**Reading a nanobody interface on a HeH/LEM domain, change by change**

The target, HeH/LEM domain-containing protein (possibly one domain of it): MFFRIEKQNEQLVVHQSTLSEHESLGWVVLGPEETKKDDKGLSALKVEELKTMLTEKGIDFDPRAKKDDLIALLSEES

The starting binder, a nanobody: QVQLQESGGGLVQPGGSLRLSCIASGRTGSVDLMGWFRQVPGKERTFVSGIEWDEGDTYYVNSVKGRFTISRDRAKNTVYLQMNSLKPEDTAVYYCAAYRSYIYKYYWGQGTQVTVSS

Predicted complex (target, then binder):
């Protein structure tokens, strides 16, 4: 888990194992954060894996949907 | 969408306790982490505590370790923050948050006021 932290208008993203240490140095914790936006994780999944994720999330989808459509459903706020 | 409804805020004396609750509804099946943030007027919202929804790992900022305890009831889609040994510096609006890592999205509650004053 990575966290965004801030000190004197500087921001860093650090691993959870270093959070307490950075706080001791005066950094304020802003919350969990990703290190970059990366849809490679979804794009690397097979169609069957994407369908499994949608089913686990309770999101309806067309069984004949294309990979890009499944990724879009997982990326949408609905 | 994920909707969050907070409760349990109020006014307490220093050394007192409060228990915050937050019920999640909507498309909650993929929430990876739920937690609490707080905001003092004129400052940005900062992290307080979080719990990984499936694994149950907990996170606390240094200023609340040993005093606050986060927990969850997965059957009720509810997260709790037990706040003990409250101090005036804990005075803030507390926001419930849910994080869905697959879409890199935070969802926020409306906030509940916690005031610690003599």

Where does this binder sit? It leans on a mostly greasy strand surface of the target, Phe3 and Val28 to Pro32, edged by Met1, Gln16, Ser20 and Glu23. Binder framework residues Phe37, Thr46, Phe47 and Val61 pack there, and Asn62 hydrogen-bonds to Ser20 and Glu23. The CDRs work around this core. Residues are numbered sequentially along each chain.

The structures and the verdicts on binding are all computed, and no experiment stands behind them. "The reference" means the best design so far.

Trial 1. Any binding benefit from p.Ser30Asp in CDR1, p.Tyr59Arg in CDR2 and p.Tyr106Lys in CDR3? In the reference, Ser30 packs against target Lys57. Tyr59 covers Met1, Phe3 and Gln16 and hydrogen-bonds to Gln16, while the side chain of Tyr106 hydrogen-bonds to the backbone of Pro32.
Result: None; the trio is a predicted liability, and the reference stays. The model gives no trustworthy placement for the new residues, so contacts cannot explain the result. Swapping two tyrosines for charged chains beside a greasy surface is a plausible cause, but the changes came together.

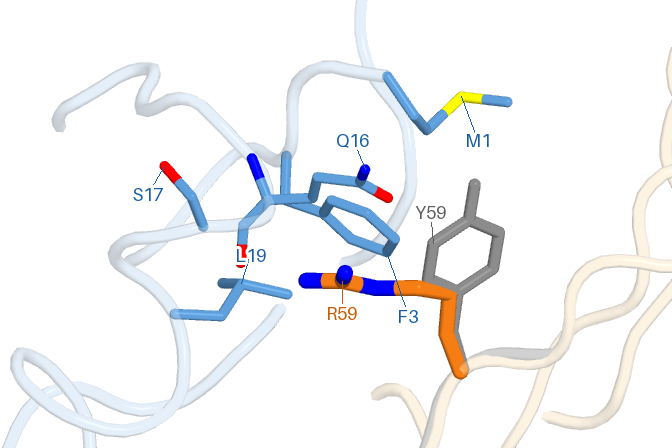
Close-up of p.Tyr59Arg laid onto the earlier pose, near Met1, Phe3 and Gln16, with the old side chain gray, the new one orange and the target blue. The close-ups each come from a single predicted structure, whose polar contacts are dashed; the discussion ignores those that don't recur across predictions.

Trial 2. Could p.Tyr99Met, p.Arg100Phe and p.Tyr104Trp, all in CDR3, cost the binder some of its grip on the target? Tyr99 only grazes target Glu34, Arg100 lies near the like-charged Lys57, and Tyr104 packs on Glu34.
Result: No, the predicted grip tightens, and all three changes carry forward. Met99 now packs on Pro32, and Trp104 reaches both Glu34 and Asp38. Phe100 has no steady contact, though its arrival removes a like-charge pairing. Broader packing may help, but the gain cannot be divided among the three.

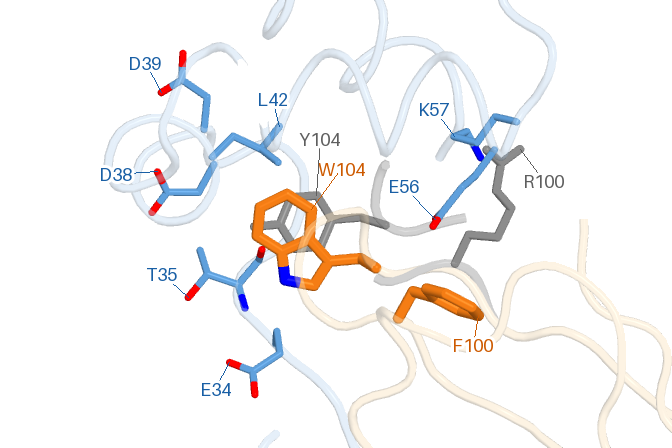
Close-up of p.Tyr104Trp and p.Arg100Phe, with target residues including Glu34, Asp38 and Lys57.

Trial 3. Following p.Ile103Pro in CDR3, how does the binder compare with the reference in its binding to the target? Ile103 packs on target Leu74.
Result: It is predicted to bind better, and Pro103 joins the reference. Yet Pro103 makes no steady contact, so the contacts do not explain the gain. Proline is stiffer than isoleucine, and a steadier loop is one possibility.

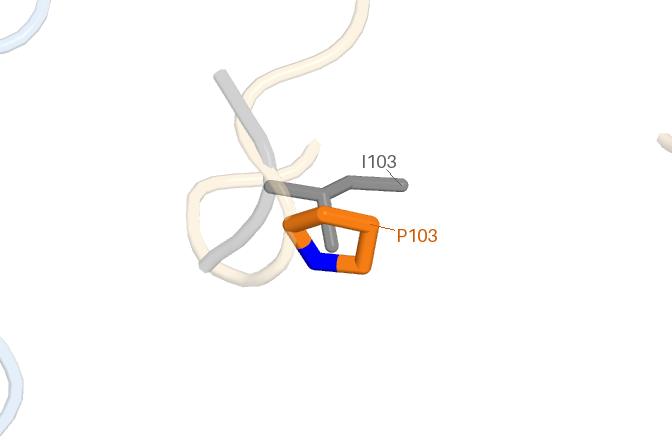
Close-up of p.Ile103Pro, with the old binder laid onto the new pose and no target residue near enough to draw.

Trial 4. Any binding benefit from p.Tyr106Ala in CDR3? Tyr106 holds the backbone of Pro32 through its side-chain hydrogen bond.
Result: None. It is a predicted liability, and Tyr106 stays. Ala106 just grazes Pro32, and the pose shifts: binder Leu33 and Phe37 pick up Phe3, Phe47 lets go of Gly31 and Pro32, and binder Asp32 comes near the like-charged target Asp68. Alanine has no hydroxyl to replace the lost hydrogen bond, which probably matters.

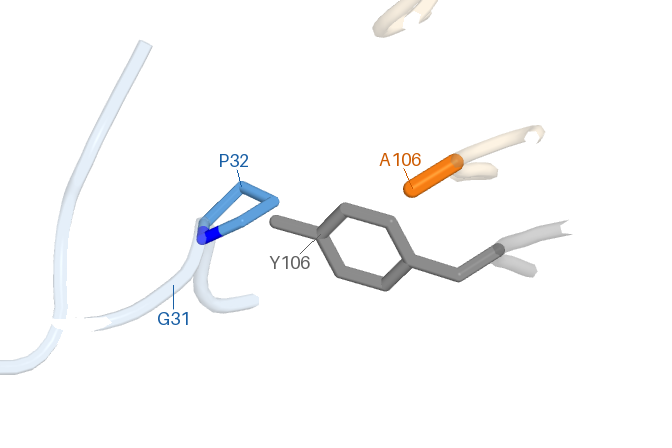
Close-up of p.Tyr106Ala beside target Gly31 and Pro32.

Trial 5. Could p.Leu33Val in CDR1, p.Tyr59Phe in CDR2 and p.Tyr106Arg in CDR3 cost the binder some of its grip? Leu33 packs on Met1 and Pro32; Tyr59 and Tyr106 keep the roles described above.
Result: Yes, the grip is predicted to loosen badly, and the reference stands. Val33 keeps Met1 but loses Pro32. Phe59 retains its packing without the hydrogen bond, and Arg106 makes only slight contact with Leu30 and Pro32 as the pose shifts. Arginine is probably a poor stand-in for Tyr106, though no single change can be blamed.

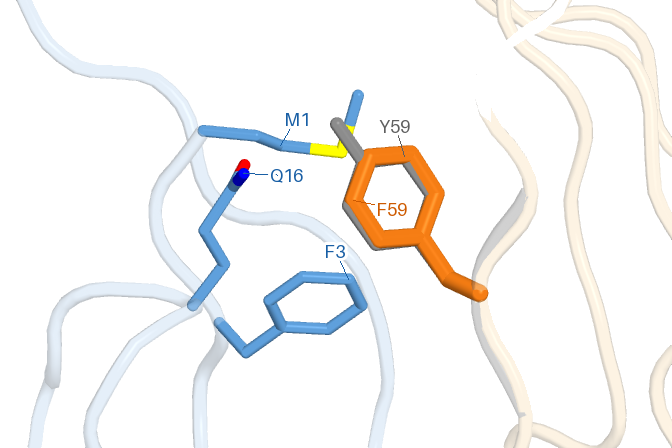
Close-up of p.Tyr59Phe near Met1, Phe3 and Gln16, with the old binder laid onto the new pose.

Trial 6. Following p.Leu33Tyr, p.Tyr59Ala and p.Tyr106Ala, how does the binder compare with the reference? The old residues are Leu33 on Met1 and Pro32, Tyr59 on Met1, Phe3 and Gln16, and Tyr106 on the Pro32 backbone.
Result: It is predicted to bind far worse, and none of the three is kept. No new residue has a dependable position in the model. Losing two large aromatic side chains at once is a likely factor, but the share of each change is unknown.

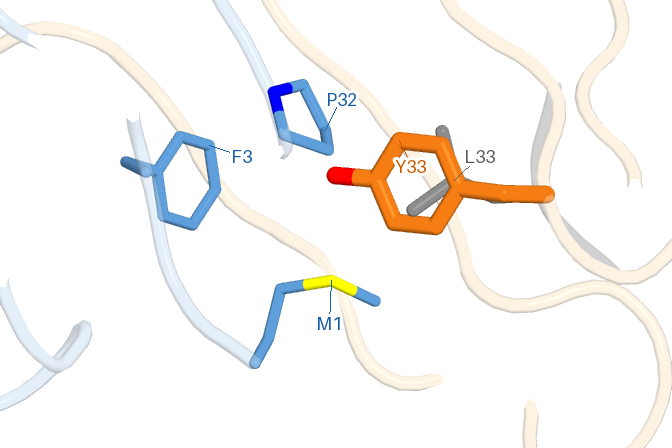
Close-up of p.Leu33Tyr laid onto the earlier pose, near Met1, Phe3 and Pro32.

Trial 7. Any binding benefit from p.Glu52Pro and p.Tyr59Met in CDR2 with p.Tyr102Trp in CDR3? Glu52 packs on Met1, Tyr59 keeps its packing and hydrogen bond, and Tyr102 has no steady contact.
Result: None; together they are a predicted liability, and the reference is unchanged. Trp102 packs on Lys40 and Met53, Met99 gains Met1, and the backbone of Ser101 hydrogen-bonds to Lys37. But Pro52 touches nothing steadily, Met59 keeps only Phe3, and Leu33 loses Pro32. The new contacts apparently do not repay the lost ones.

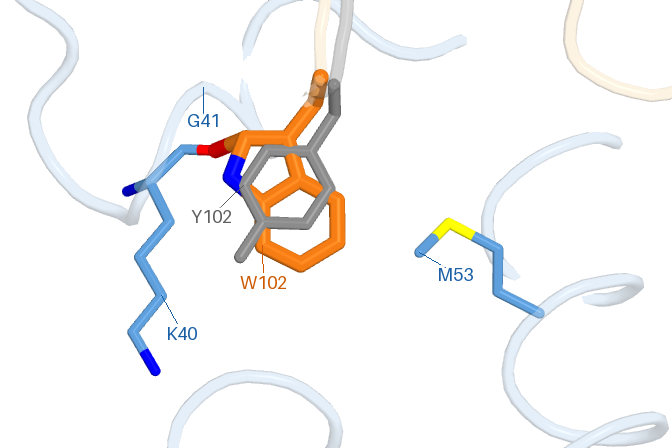
Close-up of p.Tyr102Trp near target Lys40, Gly41 and Met53, with the old binder laid onto the new pose.

Trial 8. Could p.Leu33Ile in CDR1 cost the binder some of its grip? Leu33 packs on Met1 and Pro32.
Result: No, the predicted grip stays about as before, and Leu33 is retained. Ile33 packs on the same two residues, while Tyr102 newly touches Gly41. Leucine and isoleucine are alike in size and greasiness, which probably explains the tie.

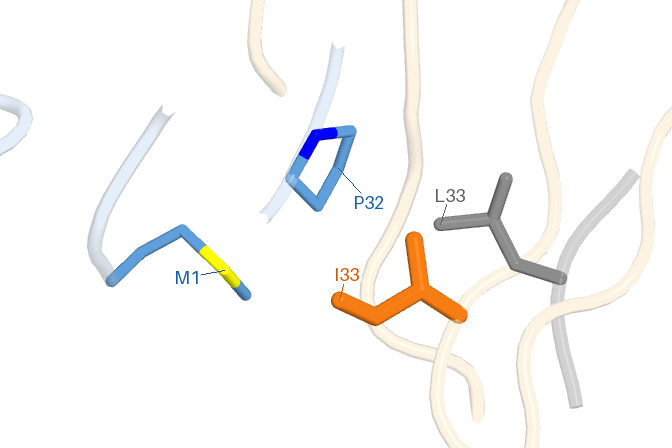
Close-up of p.Leu33Ile beside target Met1 and Pro32.

Trial 9. Following p.Tyr59Asn in CDR2, how does the binder compare with the reference? Tyr59 spans Met1, Phe3 and Gln16, with a hydrogen bond to the last.
Result: It is predicted to bind worse, so Tyr59 remains. Asn59 packs on Phe3 alone. Binder Asp32 gains a salt bridge with target Lys46 but also nears the like-charged Glu49. Asparagine is smaller and has no ring, so it likely covers too little of this patch.

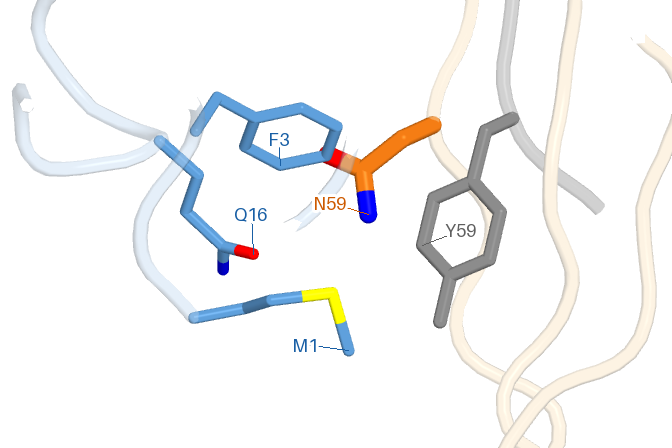
Close-up of p.Tyr59Asn near target Met1, Phe3 and Gln16.

Trial 10. Any binding benefit from p.Glu52Asp and p.Asp54Ile in CDR2 with p.Tyr106Leu in CDR3? Glu52 packs on Met1, Asp54 touches nothing steadily, and Tyr106 bonds to the Pro32 backbone.
Result: None; this is a heavy predicted liability, and the reference holds. Asp52 hydrogen-bonds to Gln16, but Ile54 and Leu106 make no steady contact. The pose shifts: Leu33 trades Pro32 for Phe3, Phe37 trades Gly31 for Pro32, Tyr59 adds Leu19, and Glu44 leaves the like-charged Glu6. Leucine cannot form the hydrogen bond of Tyr106, a probable contributor among three changes.

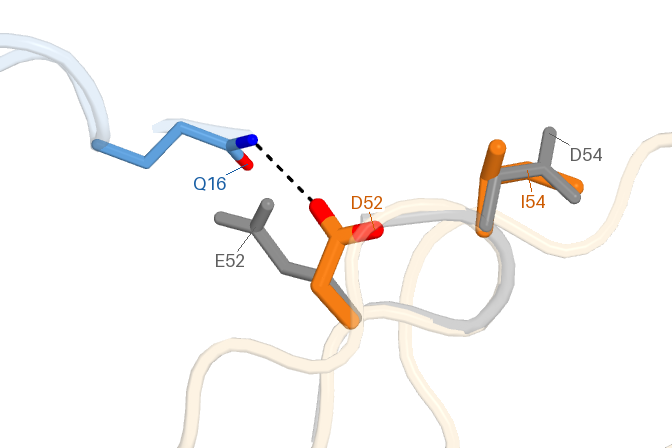
Close-up of p.Glu52Asp and p.Asp54Ile near target Gln16, with the old binder laid onto the new pose.

Trial 11. Could p.Met99Phe in CDR3 cost the binder some of its grip? Met99 packs on Pro32.
Result: Yes, the grip is predicted to loosen, and Met99 is kept. Phe99 has no steady contact in this model. The lost packing on Pro32 is the likely reason.

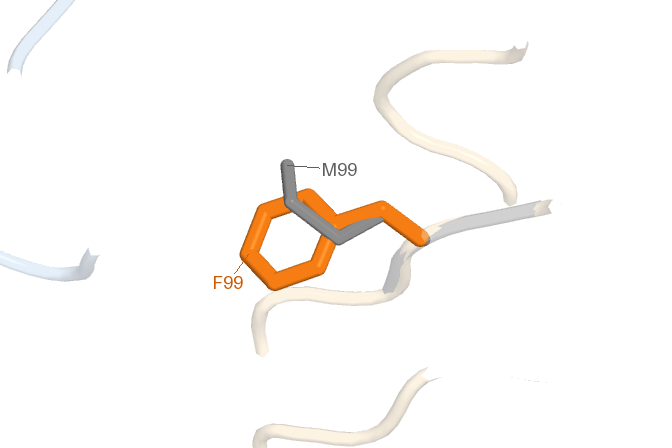
Close-up of p.Met99Phe, with the old binder laid onto the new pose and no target residue near enough to draw.

Trial 12. Following p.Asp54Asn in CDR2 with p.Met99Phe and p.Trp104Tyr in CDR3, how does the binder compare with the reference? Asp54 is idle, Met99 packs on Pro32, and Trp104 packs on Pro32, Glu33 and Glu34.
Result: It is predicted to bind comparably, and the reference is left as it was. Asn54 remains idle. Phe99 this time packs on Pro32 and Glu33, while Tyr104 packs on Glu33 and hydrogen-bonds to it. Gains and losses may simply cancel within this combination.

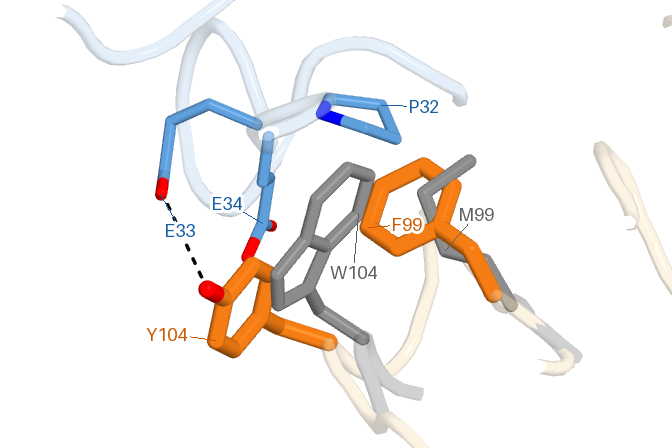
Close-up of p.Trp104Tyr and p.Met99Phe near target Pro32, Glu33 and Glu34, with the old binder laid onto the new pose.

Trial 13. Any binding benefit from p.Asp54Ser and p.Tyr59Arg in CDR2 with p.Tyr106Phe in CDR3? Asp54 has no steady contact, while Tyr59 and Tyr106 hold their usual partners, Met1, Phe3 and Gln16 for one and the Pro32 backbone for the other.
Result: None; it is a severe predicted liability, and nothing carries forward. The new residues cannot be placed reliably, so the contacts are silent. Phenylalanine keeps the ring of Tyr106 but not its hydroxyl, and arginine removes the ring at 59; either may contribute.

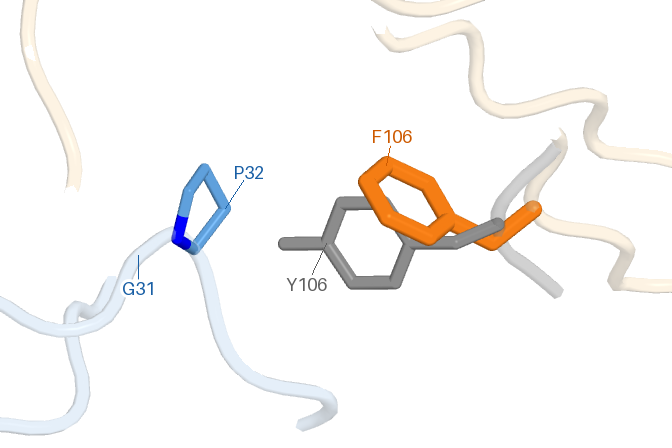
Close-up of p.Tyr106Phe laid onto the earlier pose, near target Gly31 and Pro32.

Trial 14. Could p.Tyr102Gln in CDR3 cost the binder some of its grip? Tyr102 makes no steady contact.
Result: No, the predicted grip tightens, and Gln102 enters the reference. It makes no steady contact either, so the contacts offer no explanation. Perhaps a polar chain simply suits this unengaged spot better than an aromatic ring.

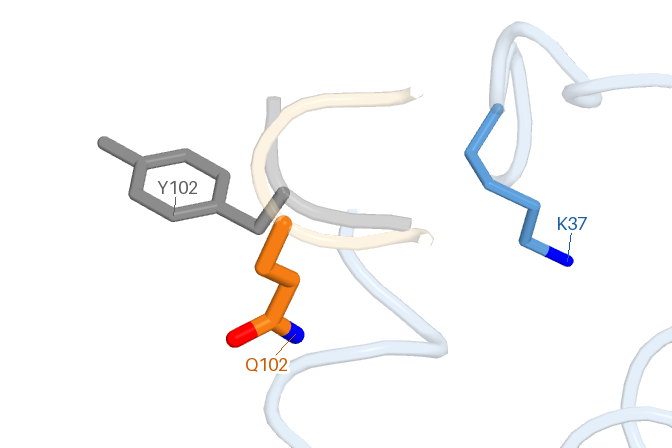
Close-up of p.Tyr102Gln, with target Lys37 drawn.

Trial 15. Following p.Glu52Tyr, p.Glu55Lys and p.Tyr59Leu, all in CDR2, how does the binder compare with the reference? Glu52 packs on Met1, Glu55 is idle, and Tyr59 packs on Met1, Phe3 and Gln16 and hydrogen-bonds to Gln16.
Result: It is predicted to bind far worse, and the reference stays. Tyr52 packs on Phe3 and Gln16, Leu59 on Phe3 and Leu19, and Lys55 on nothing steady. Leu33 swaps Pro32 for Met1, and Glu44 loses Leu30. Leucine offers neither the ring nor the polar group of Tyr59, a likely part of the cost.

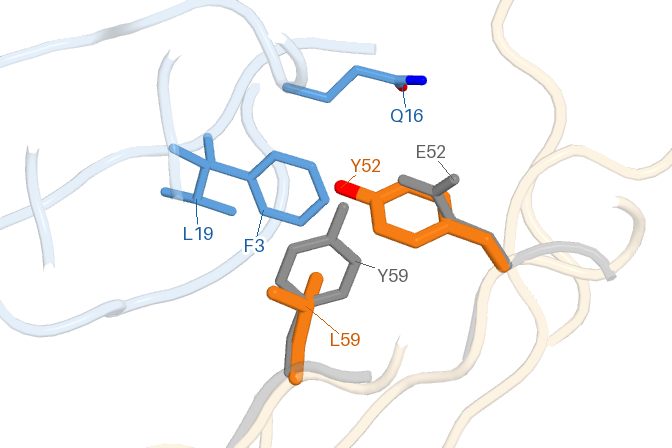
Close-up of p.Tyr59Leu and p.Glu52Tyr near target Phe3, Gln16 and Leu19, with the old binder laid onto the new pose.

Trial 16. Any binding benefit from p.Trp104Tyr in CDR3? Trp104 packs on Pro32, Glu33 and Glu34.
Result: None. It is a predicted liability, and Trp104 stays. Tyr104 gains a hydrogen bond to Glu33 and still packs on both glutamates, but loses Pro32. The smaller ring probably gives up useful packing that the hydrogen bond does not restore.

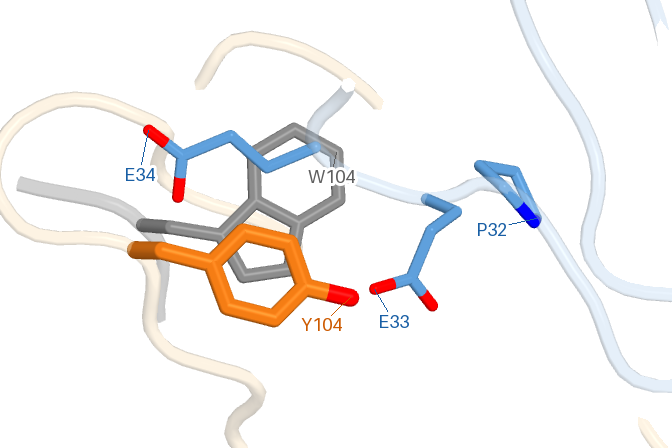
Close-up of p.Trp104Tyr near target Pro32, Glu33 and Glu34.

Trial 17. Could p.Asp57Pro in CDR2 cost the binder some of its grip? Asp57 forms a salt bridge with target Lys66.
Result: No, the predicted grip stays about as before, and Asp57 is retained. Pro57 has no steady contact, and Tyr59 also loses its hydrogen bond to Gln16. The salt bridge therefore seems to add little here.

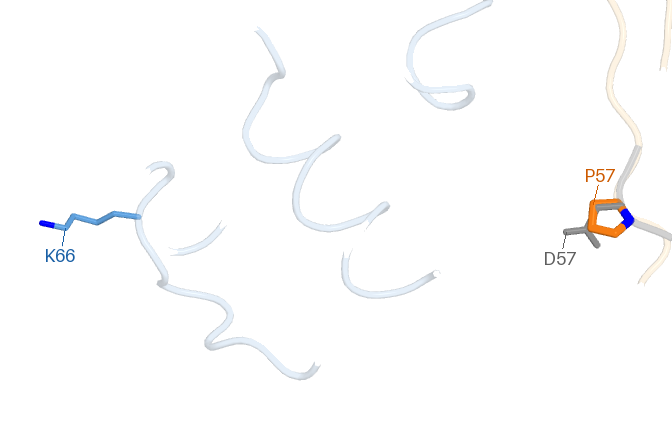
Close-up of p.Asp57Pro near target Lys66.

The best design overall is the reference from Trial 14, carrying p.Tyr99Met, p.Arg100Phe, p.Tyr102Gln, p.Ile103Pro and p.Tyr104Trp: QVQLQESGGGLVQPGGSLRLSCIASGRTGSVDLMGWFRQVPGKERTFVSGIEWDEGDTYYVNSVKGRFTISRDRAKNTVYLQMNSLKPEDTAVYYCAAMFSQPWKYYWGQGTQVTVSS

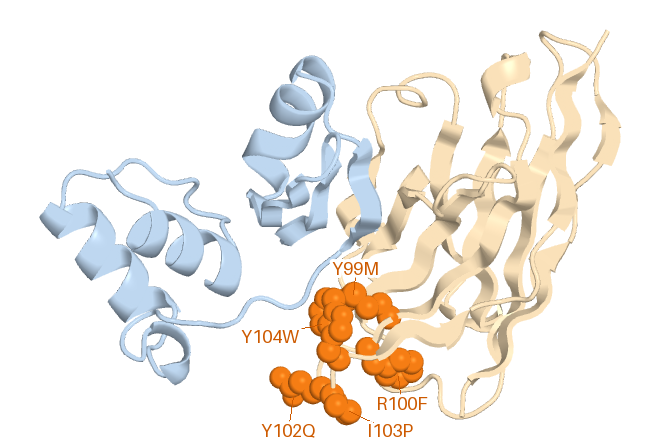
The whole final complex, target pale blue and binder pale orange, with the side chains that differ from the start as orange spheres.

What does this target want from a binder? The final design is predicted to bind far better than the start, though its modelled interface is only moderately confident. The predictions favor keeping the framework packing of Phe37, Thr46, Phe47 and Val61 on the strands, and the hydrogen bonds of Asn62; none of these was varied.

At 59, they favor tyrosine, a broad ring over Met1, Phe3 and Gln16. Asparagine alone is worse, and every other substitute sits in a losing combination. The hydrogen bond to Gln16 looks less critical, since it disappears in Trial 17 at no predicted cost. At 106, they favor tyrosine for its bond to the Pro32 backbone: alanine alone is worse, and no combination replacing it succeeds.

At 33, a mid-sized greasy chain suits Pro32, with leucine and isoleucine about equal. At 104, tryptophan beats tyrosine when changed alone, and at 99 methionine beats phenylalanine, although the two replacements together with p.Asp54Asn break even. Proline at 103 and glutamine at 102 help without visible contacts, so they are observations rather than rules. Phenylalanine at 100 is untested by itself.

What should be avoided? Chiefly, trading Tyr59 or Tyr106 for charged or small side chains. Replacing Glu52 also appears only in losing sets, so its own value remains uncertain, while the salt bridge from Asp57 looks dispensable.